The target is a response regulator receiver domain-containing protein from Bacteroidota, or possibly one domain of it, with the sequence: MKRILIIEDDLLISSLVQFRLKKDGYETIVVKDGNEGIKAIDEENPDLIITDVMMPFRSGIEIIHHARQHKPDVPIIVLSSLGEEEEVVLEAFNLGVSDFIPKPFNPNELAIRVKRALR

The starting binder is a 125-residue nanobody: EVQLVESGGRLVRTGGSLRLSCAASGYTSGSDLSGWFRQAPGKEREVVAAIDGDGEPLWYADSVKGRFTISRDNAKNTVYLQMNSLKPEDTAVYYCARYVSVRRGRSGSKSFTYWGQGTQVTVSS

This is the structural model for those sequences.
Amino acid sequence: MKRILIIEDDLLISSLVQFRLKKDGYETIVVKDGNEGIKAIDEENPDLIITDVMMPFRSGIEIIHHARQHKPDVPIIVLSSLGEEEEVVLEAFNLGVSDFIPKPFNPNELAIRVKRALR
Amino acid sequence: EVQLVESGGRLVRTGGSLRLSCAASGYTSGSDLSGWFRQAPGKEREVVAAIDGDGEPLWYADSVKGRFTISRDNAKNTVYLQMNSLKPEDTAVYYCARYVSVRRGRSGSKSFTYWGQGTQVTVSS
């Protein structure tokens, strides 16, 4: 069973992601801030990370950087708003994230992208 | 600021129907996503249904699929939850939620989810 870490402080967004992925049989872990995110990357051994850039910019990029240093083979998907600063998007891309999913998202489309990133 | 006010919760018998309304007031720069959550005593708040800004339903919890319908009227800035074939396990406080993008700074846009105060739905045997 694949384990997906969801780093997202917004309950509406995290609920839609979590429940849609549970429907596909994934184990899901939701954390609400960057400190819990970093701890969970180290302790929960996730197979995929979903993180929001809506968290403070440094926290979002710090999470990606930490994952690439400590779990280099774990794919990362970023939840992004349309109109995000180009600099933030380019930095996340340069750190090797697997996909960007714009908000608002269709949960079925998100599930397809997660399945693809896990292969 | 955005204020959400739920209405329509009341006591109904098993098999009955209710329509909940969630009226939004205050400044909005557009609504990307709205939803209904519920919280039964001693349980965590769970998502029941979600709808996008164009009025397309995005999600229904399996426990309510086929019985509940989310919809919206953007002219009235209101989101609805039509609840049919109600069961005792649907007893909960129902909260509406609205994911809103607020003004942008140089560091990017800010988005928040606003919550209503809740409306009680009680389904008796």

Residues are numbered sequentially along each chain, not by an antibody scheme. The target's site includes a largely hydrophobic helical surface (Leu11, Leu12, Ile13, Ser15, Leu16 and Phe19), flanked by Asp10, Arg20 and Lys23, together with the segments Ser81 to Gly83 and Lys103 to Pro107. All structures and outcomes described here are computational predictions about the interface, not measurements. Each variant is made from the best design so far, called the template.

The first variant changes tryptophan 59 to tyrosine in CDR2, where the tryptophan lies against the target's Leu16, Phe19 and Arg20. It is predicted to be neither a stronger nor a weaker binder, and the template stays. Tyrosine keeps Leu16 and Phe19 but loses Arg20, suggesting that covering the hydrophobic residues is the ring's main contribution.

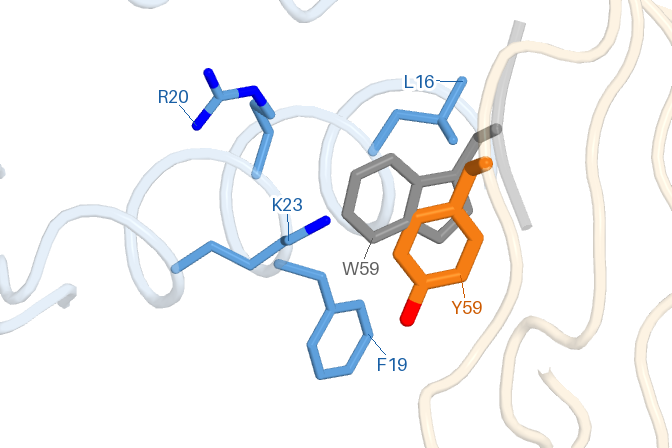
Tryptophan 59 to tyrosine, with the old side chain gray, the new one orange, and target residues Leu16, Phe19, Arg20 and Lys23 blue. Only one of the repeated predictions is pictured each time, with dashes for its possible hydrogen bonds; only those that persist from model to model count as bonds in the text.

Changing leucine 58 to phenylalanine alters a CDR2 contact with the target's Asn106 and Pro107. This variant is expected to bind far less avidly than the template. It cannot be placed reliably on the target, so poor accommodation of the ring is only a conjecture.

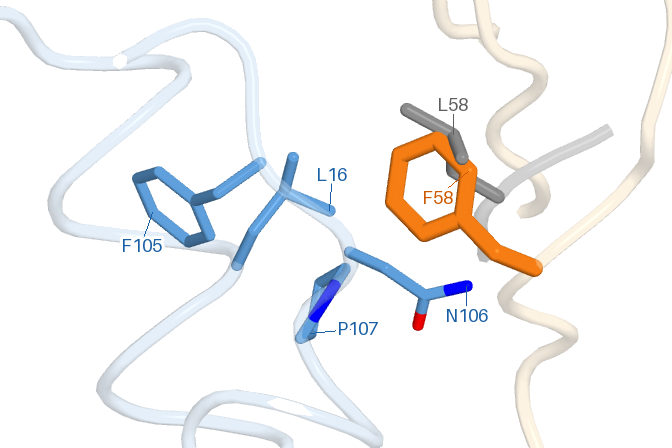
Leucine 58 to phenylalanine, with target Phe105, Asn106 and Pro107.

In CDR1, leucine 33 to methionine replaces a side chain resting on the target's Leu12 and Leu16. Predicted binding improves, and the variant becomes the template. Methionine retains both leucines and reaches target Pro104, which the binder's Tyr99 now also touches. Its longer, flexible chain probably helps bridge the helix and the loop.

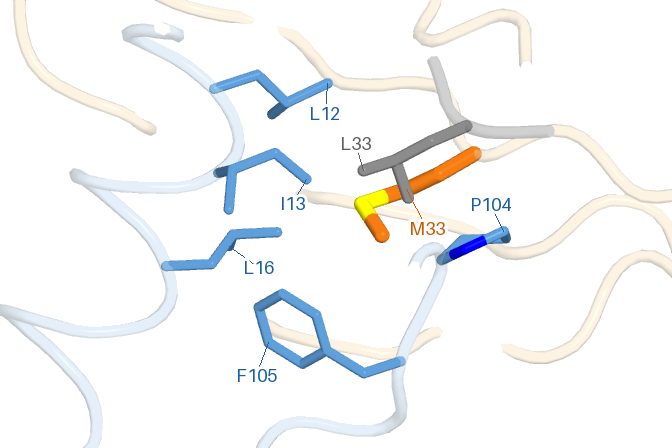
Leucine 33 to methionine, with target Leu12, Leu16 and Pro104.

In CDR3, tyrosine 99 to histidine exchanges a ring that meets the target's Ile13, Lys103 and Pro104. The change weakens the modelled interaction and is set aside. Histidine keeps Ile13 and hydrogen-bonds to target Asp10, but this apparently does not repay the lost packing against Lys103 and Pro104.

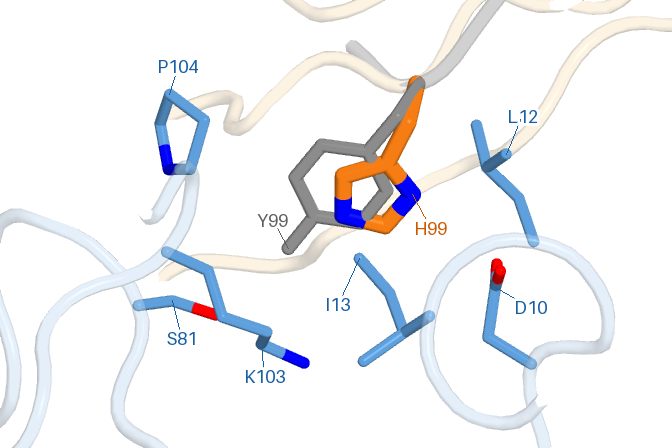
Tyrosine 99 to histidine, with target Asp10, Ile13, Lys103 and Pro104.

Tyrosine 99 to leucine puts an aliphatic group in place of the same ring, beside target Ile13, Lys103 and Pro104. Following this change, the nanobody is expected to bind more weakly. Leucine holds Ile13 and Pro104 but misses Lys103, so hydrophobicity without tyrosine's reach seems insufficient.

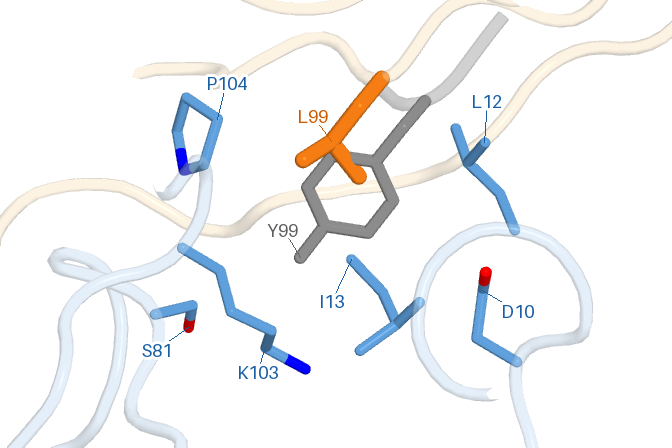
Tyrosine 99 to leucine, with target Ile13, Lys103 and Pro104.

Alanine 97 to isoleucine enlarges a CDR3 residue that only grazes the target's Leu12. Compared with the template, this variant is the weaker predicted binder. Isoleucine settles against Leu12, and nearby gains include a hydrogen bond from binder Tyr99 to target Lys103. However, the binder's Met33, Leu58 and Tyr99 lose target Leu16, Asn106 and Pro104, respectively, suggesting that the added bulk displaces useful packing.

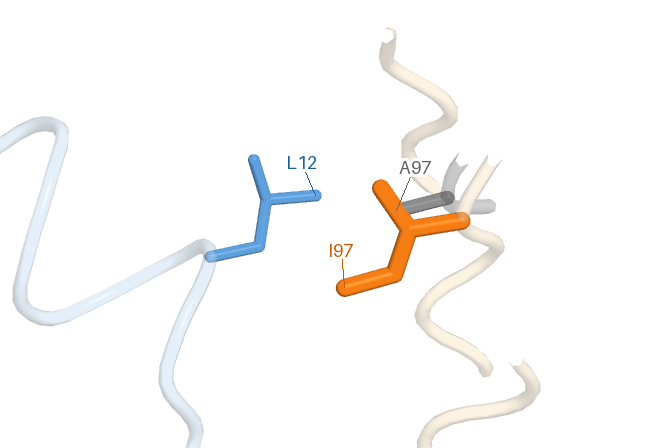
Alanine 97 to isoleucine, with target Leu12.

Further along CDR3, serine 101 to tyrosine replaces a residue in marginal contact with the target's Ser81 and Lys103. The variant is predicted to bind less avidly than the template. Tyrosine lies against target Ser81 and Leu82 and hydrogen-bonds to the backbone of Leu82 and Gly83. Despite further gains elsewhere, binder Leu58 leaves target Asn106 and Pro107, and binder Tyr99 leaves Pro104; these losses may outweigh the new contacts.

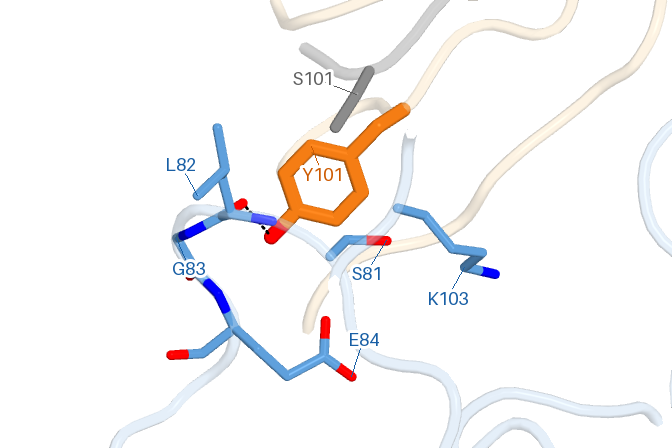
Serine 101 to tyrosine, with target Ser81, Leu82 and Gly83.

Serine 31 to arginine lengthens a CDR1 residue that just brushes the target's Pro104. Computed binding improves, and this variant, which also carries Met33, becomes the template. Arginine rests against target Leu82 and Pro104, so its length probably matters more than its charge. Binder Ser101 also gains a hydrogen bond to the Leu82 backbone, while binder Ser111 loses one to target Ser81.

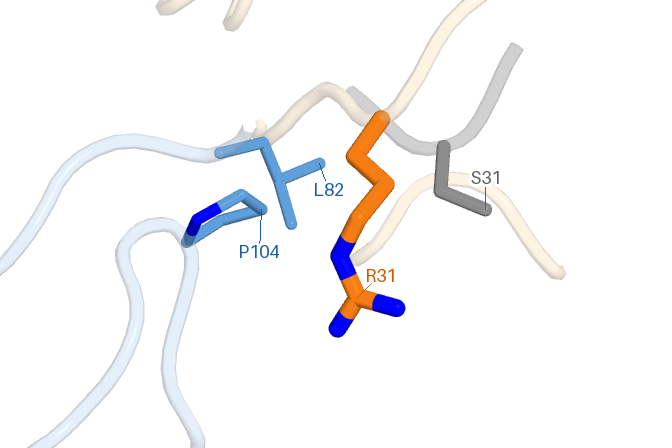
Serine 31 to arginine, with target Leu82 and Pro104.

Tyrosine 99 to histidine recurs on this template, where tyrosine touches the target's Ile13, Lys103 and Pro104 and hydrogen-bonds to its Ser81. The change again weakens the predicted interaction. Histidine retains only Ile13, so the smaller ring seems unable to span the site. Binder Met33 gains target Phe105, but the binder's Leu58 loses Asn106 and its Ser101 loses the bond to Leu82.

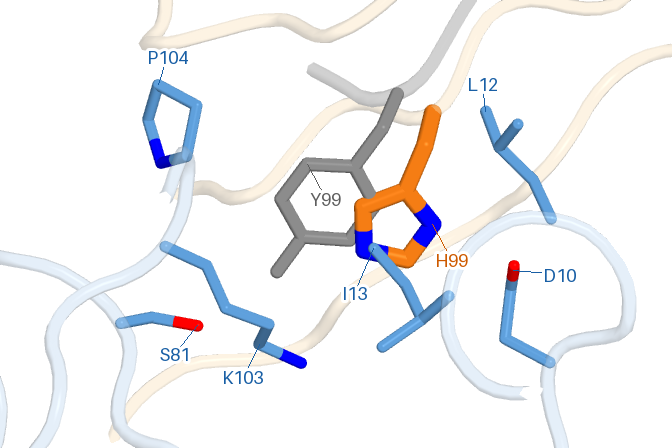
Tyrosine 99 to histidine, with target Ile13, Ser81, Lys103 and Pro104.

Aspartate 32 to tyrosine alters a CDR1 residue that scarcely reaches the target's Pro104. After this change, the nanobody is expected to bind far more weakly. Tyrosine finds no stable partner on the target, binder Arg31 loses Pro104, and binder Ser101 loses its bond to target Leu82. The aspartate may help position CDR1, although the contacts do not establish this.

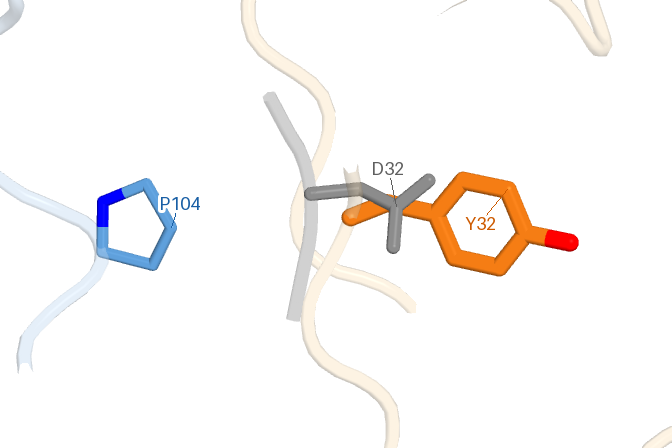
Aspartate 32 to tyrosine, with target Pro104.

Methionine 33 to isoleucine introduces branching where the binder touches the target's Leu12, Leu16 and Pro104. The variant is modelled as a weaker binder than its template. Isoleucine keeps Leu16 and Pro104 but not Leu12; binder Tyr99 gains target Asp10, while binder Ser101 loses its bond to Leu82. Like the original leucine, isoleucine appears too short to cover the whole patch.

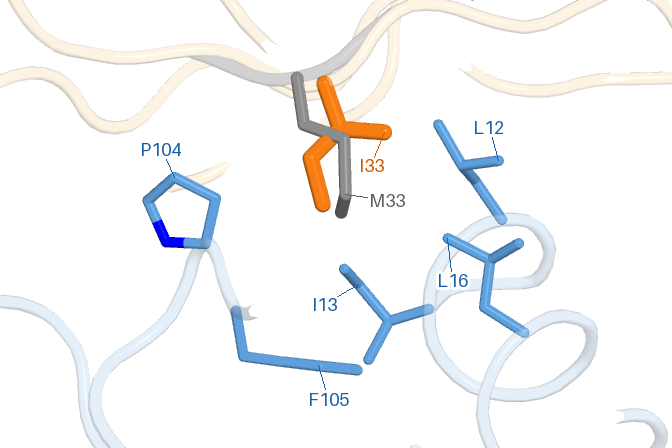
Methionine 33 to isoleucine, with target Leu12, Leu16 and Pro104.

Valine 100 to leucine concerns a CDR3 residue with no persistent target contact. Predicted binding deteriorates. Leucine likewise makes no lasting contact, and although binder Thr113 gains a backbone hydrogen bond to target Asp10, the binder's Arg31 loses Pro104 and its Ser101 loses the bond to Leu82. An indirect effect on loop shape is plausible.

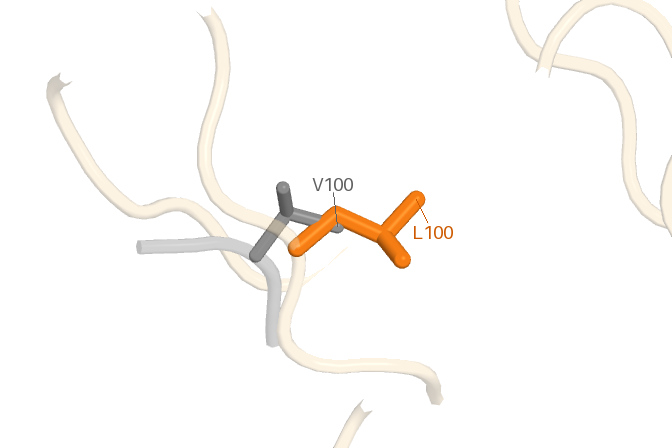
Valine 100 to leucine, with no target residue close enough to draw.

Tryptophan 59 to glutamate places a charge where the ring now meets the target's Leu16, Phe19, Arg20 and Lys23. This weakens the computed interaction. Glutamate keeps Phe19 and forms a salt bridge with Lys23, but gives up Leu16 and Arg20, amid mixed shifts elsewhere. Since tyrosine is tolerated on the starting design, aromatic coverage seems more valuable than the charge pair.

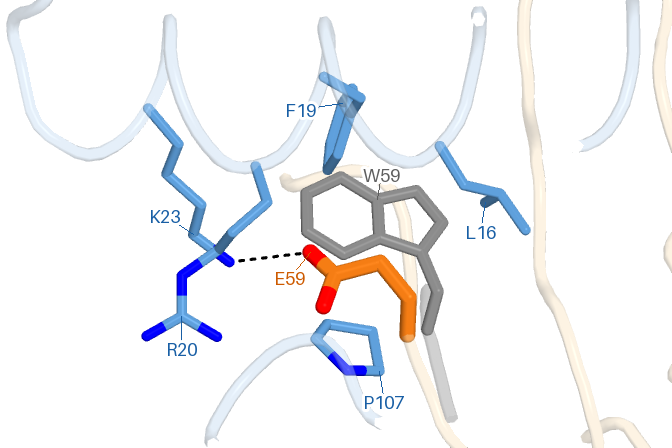
Tryptophan 59 to glutamate, with target Leu16, Phe19, Arg20 and Lys23.

Threonine 113 to tryptophan replaces a CDR3 residue that hydrogen-bonds to the target's Asp10 and touches its Leu12. The variant is expected to bind much more weakly. No dependable bound arrangement emerges, but losing the hydroxyl and adding a large ring could both contribute.

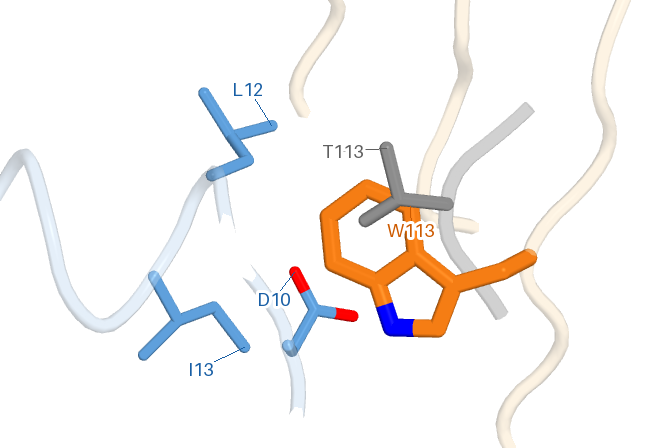
Threonine 113 to tryptophan, with target Asp10, Leu12 and Ile13.

Alanine 50 to phenylalanine enlarges a CDR2 side chain seated against the target's Leu16. Relative to the template, this is by far the weaker predicted binder. Its placement is too uncertain to assign contacts; where a methyl group already reaches the helix, a ring probably has no room.

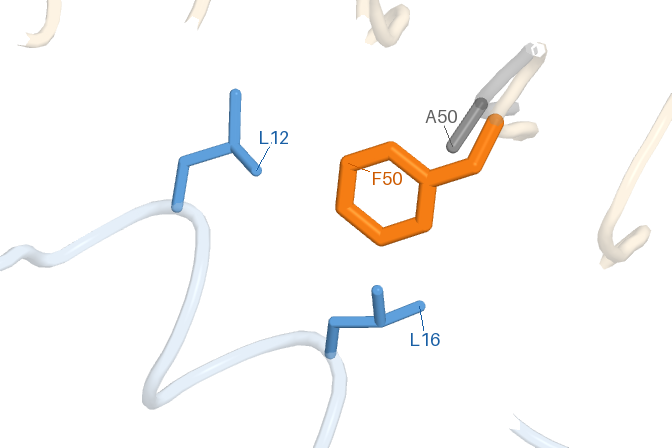
Alanine 50 to phenylalanine, with target Leu12 and Leu16.

Leucine 58 to histidine brings a polar ring to the position touching the target's Asn106 and Pro107. The variant is predicted to bind far less avidly than the template. Histidine keeps only Pro107, and binder Ser101 loses its bond to target Leu82. Together with the phenylalanine result, this suggests that leucine's aliphatic shape fits better than a flat ring.

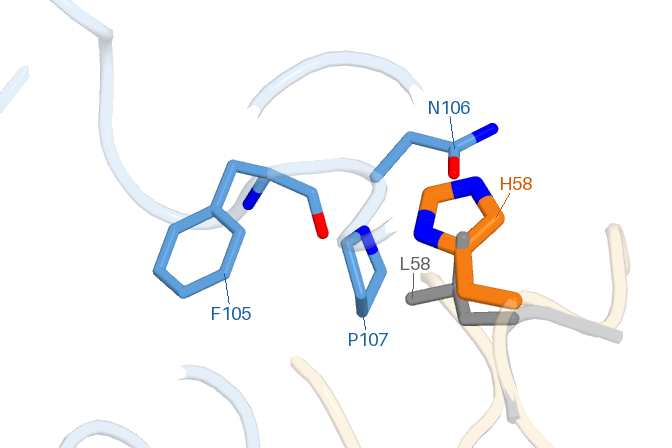
Leucine 58 to histidine, with target Phe105, Asn106 and Pro107.

The best design overall combines leucine 33 to methionine with serine 31 to arginine. It is predicted to bind far better than the starting nanobody, with moderate confidence in the modelled interface. Its sequence is: EVQLVESGGRLVRTGGSLRLSCAASGYTSGRDMSGWFRQAPGKEREVVAAIDGDGEPLWYADSVKGRFTISRDNAKNTVYLQMNSLKPEDTAVYYCARYVSVRRGRSGSKSFTYWGQGTQVTVSS

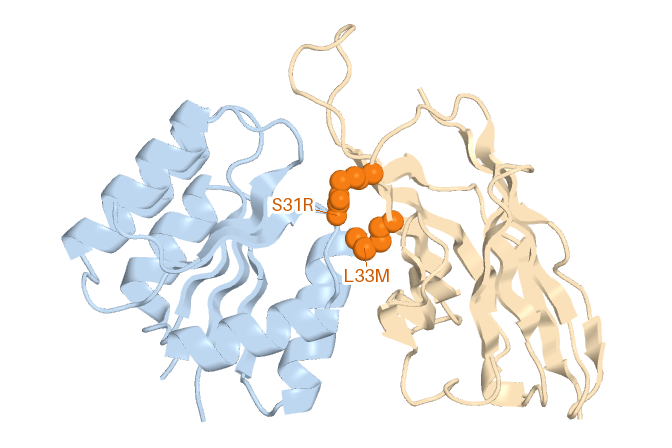
The final complex, with the target pale blue, the binder pale orange, and side chains that differ from the start as orange spheres.

Against this target, the predictions favor a binder that covers the hydrophobic helix while reaching the loops at Leu82 and Pro104. That reach comes from long, flexible side chains in CDR1, namely Arg31 and Met33. Elsewhere on the binder, they favor an aromatic residue at 59, tyrosine at 99, leucine at 58, small residues at 50, 97 and 101, and a compact hydrogen-bonding residue at 113, facing target Asp10. The framework's Phe37, Val47 and Trp115 also cover the helix, although no variant tests them.

The predictions disfavor adding bulk at those small positions, putting rings at 58, and trading broad packing for an isolated hydrogen bond or salt bridge. They also favor retaining the binder's Asp32 and Val100, which have little direct contact with the target but may hold their neighbors in place.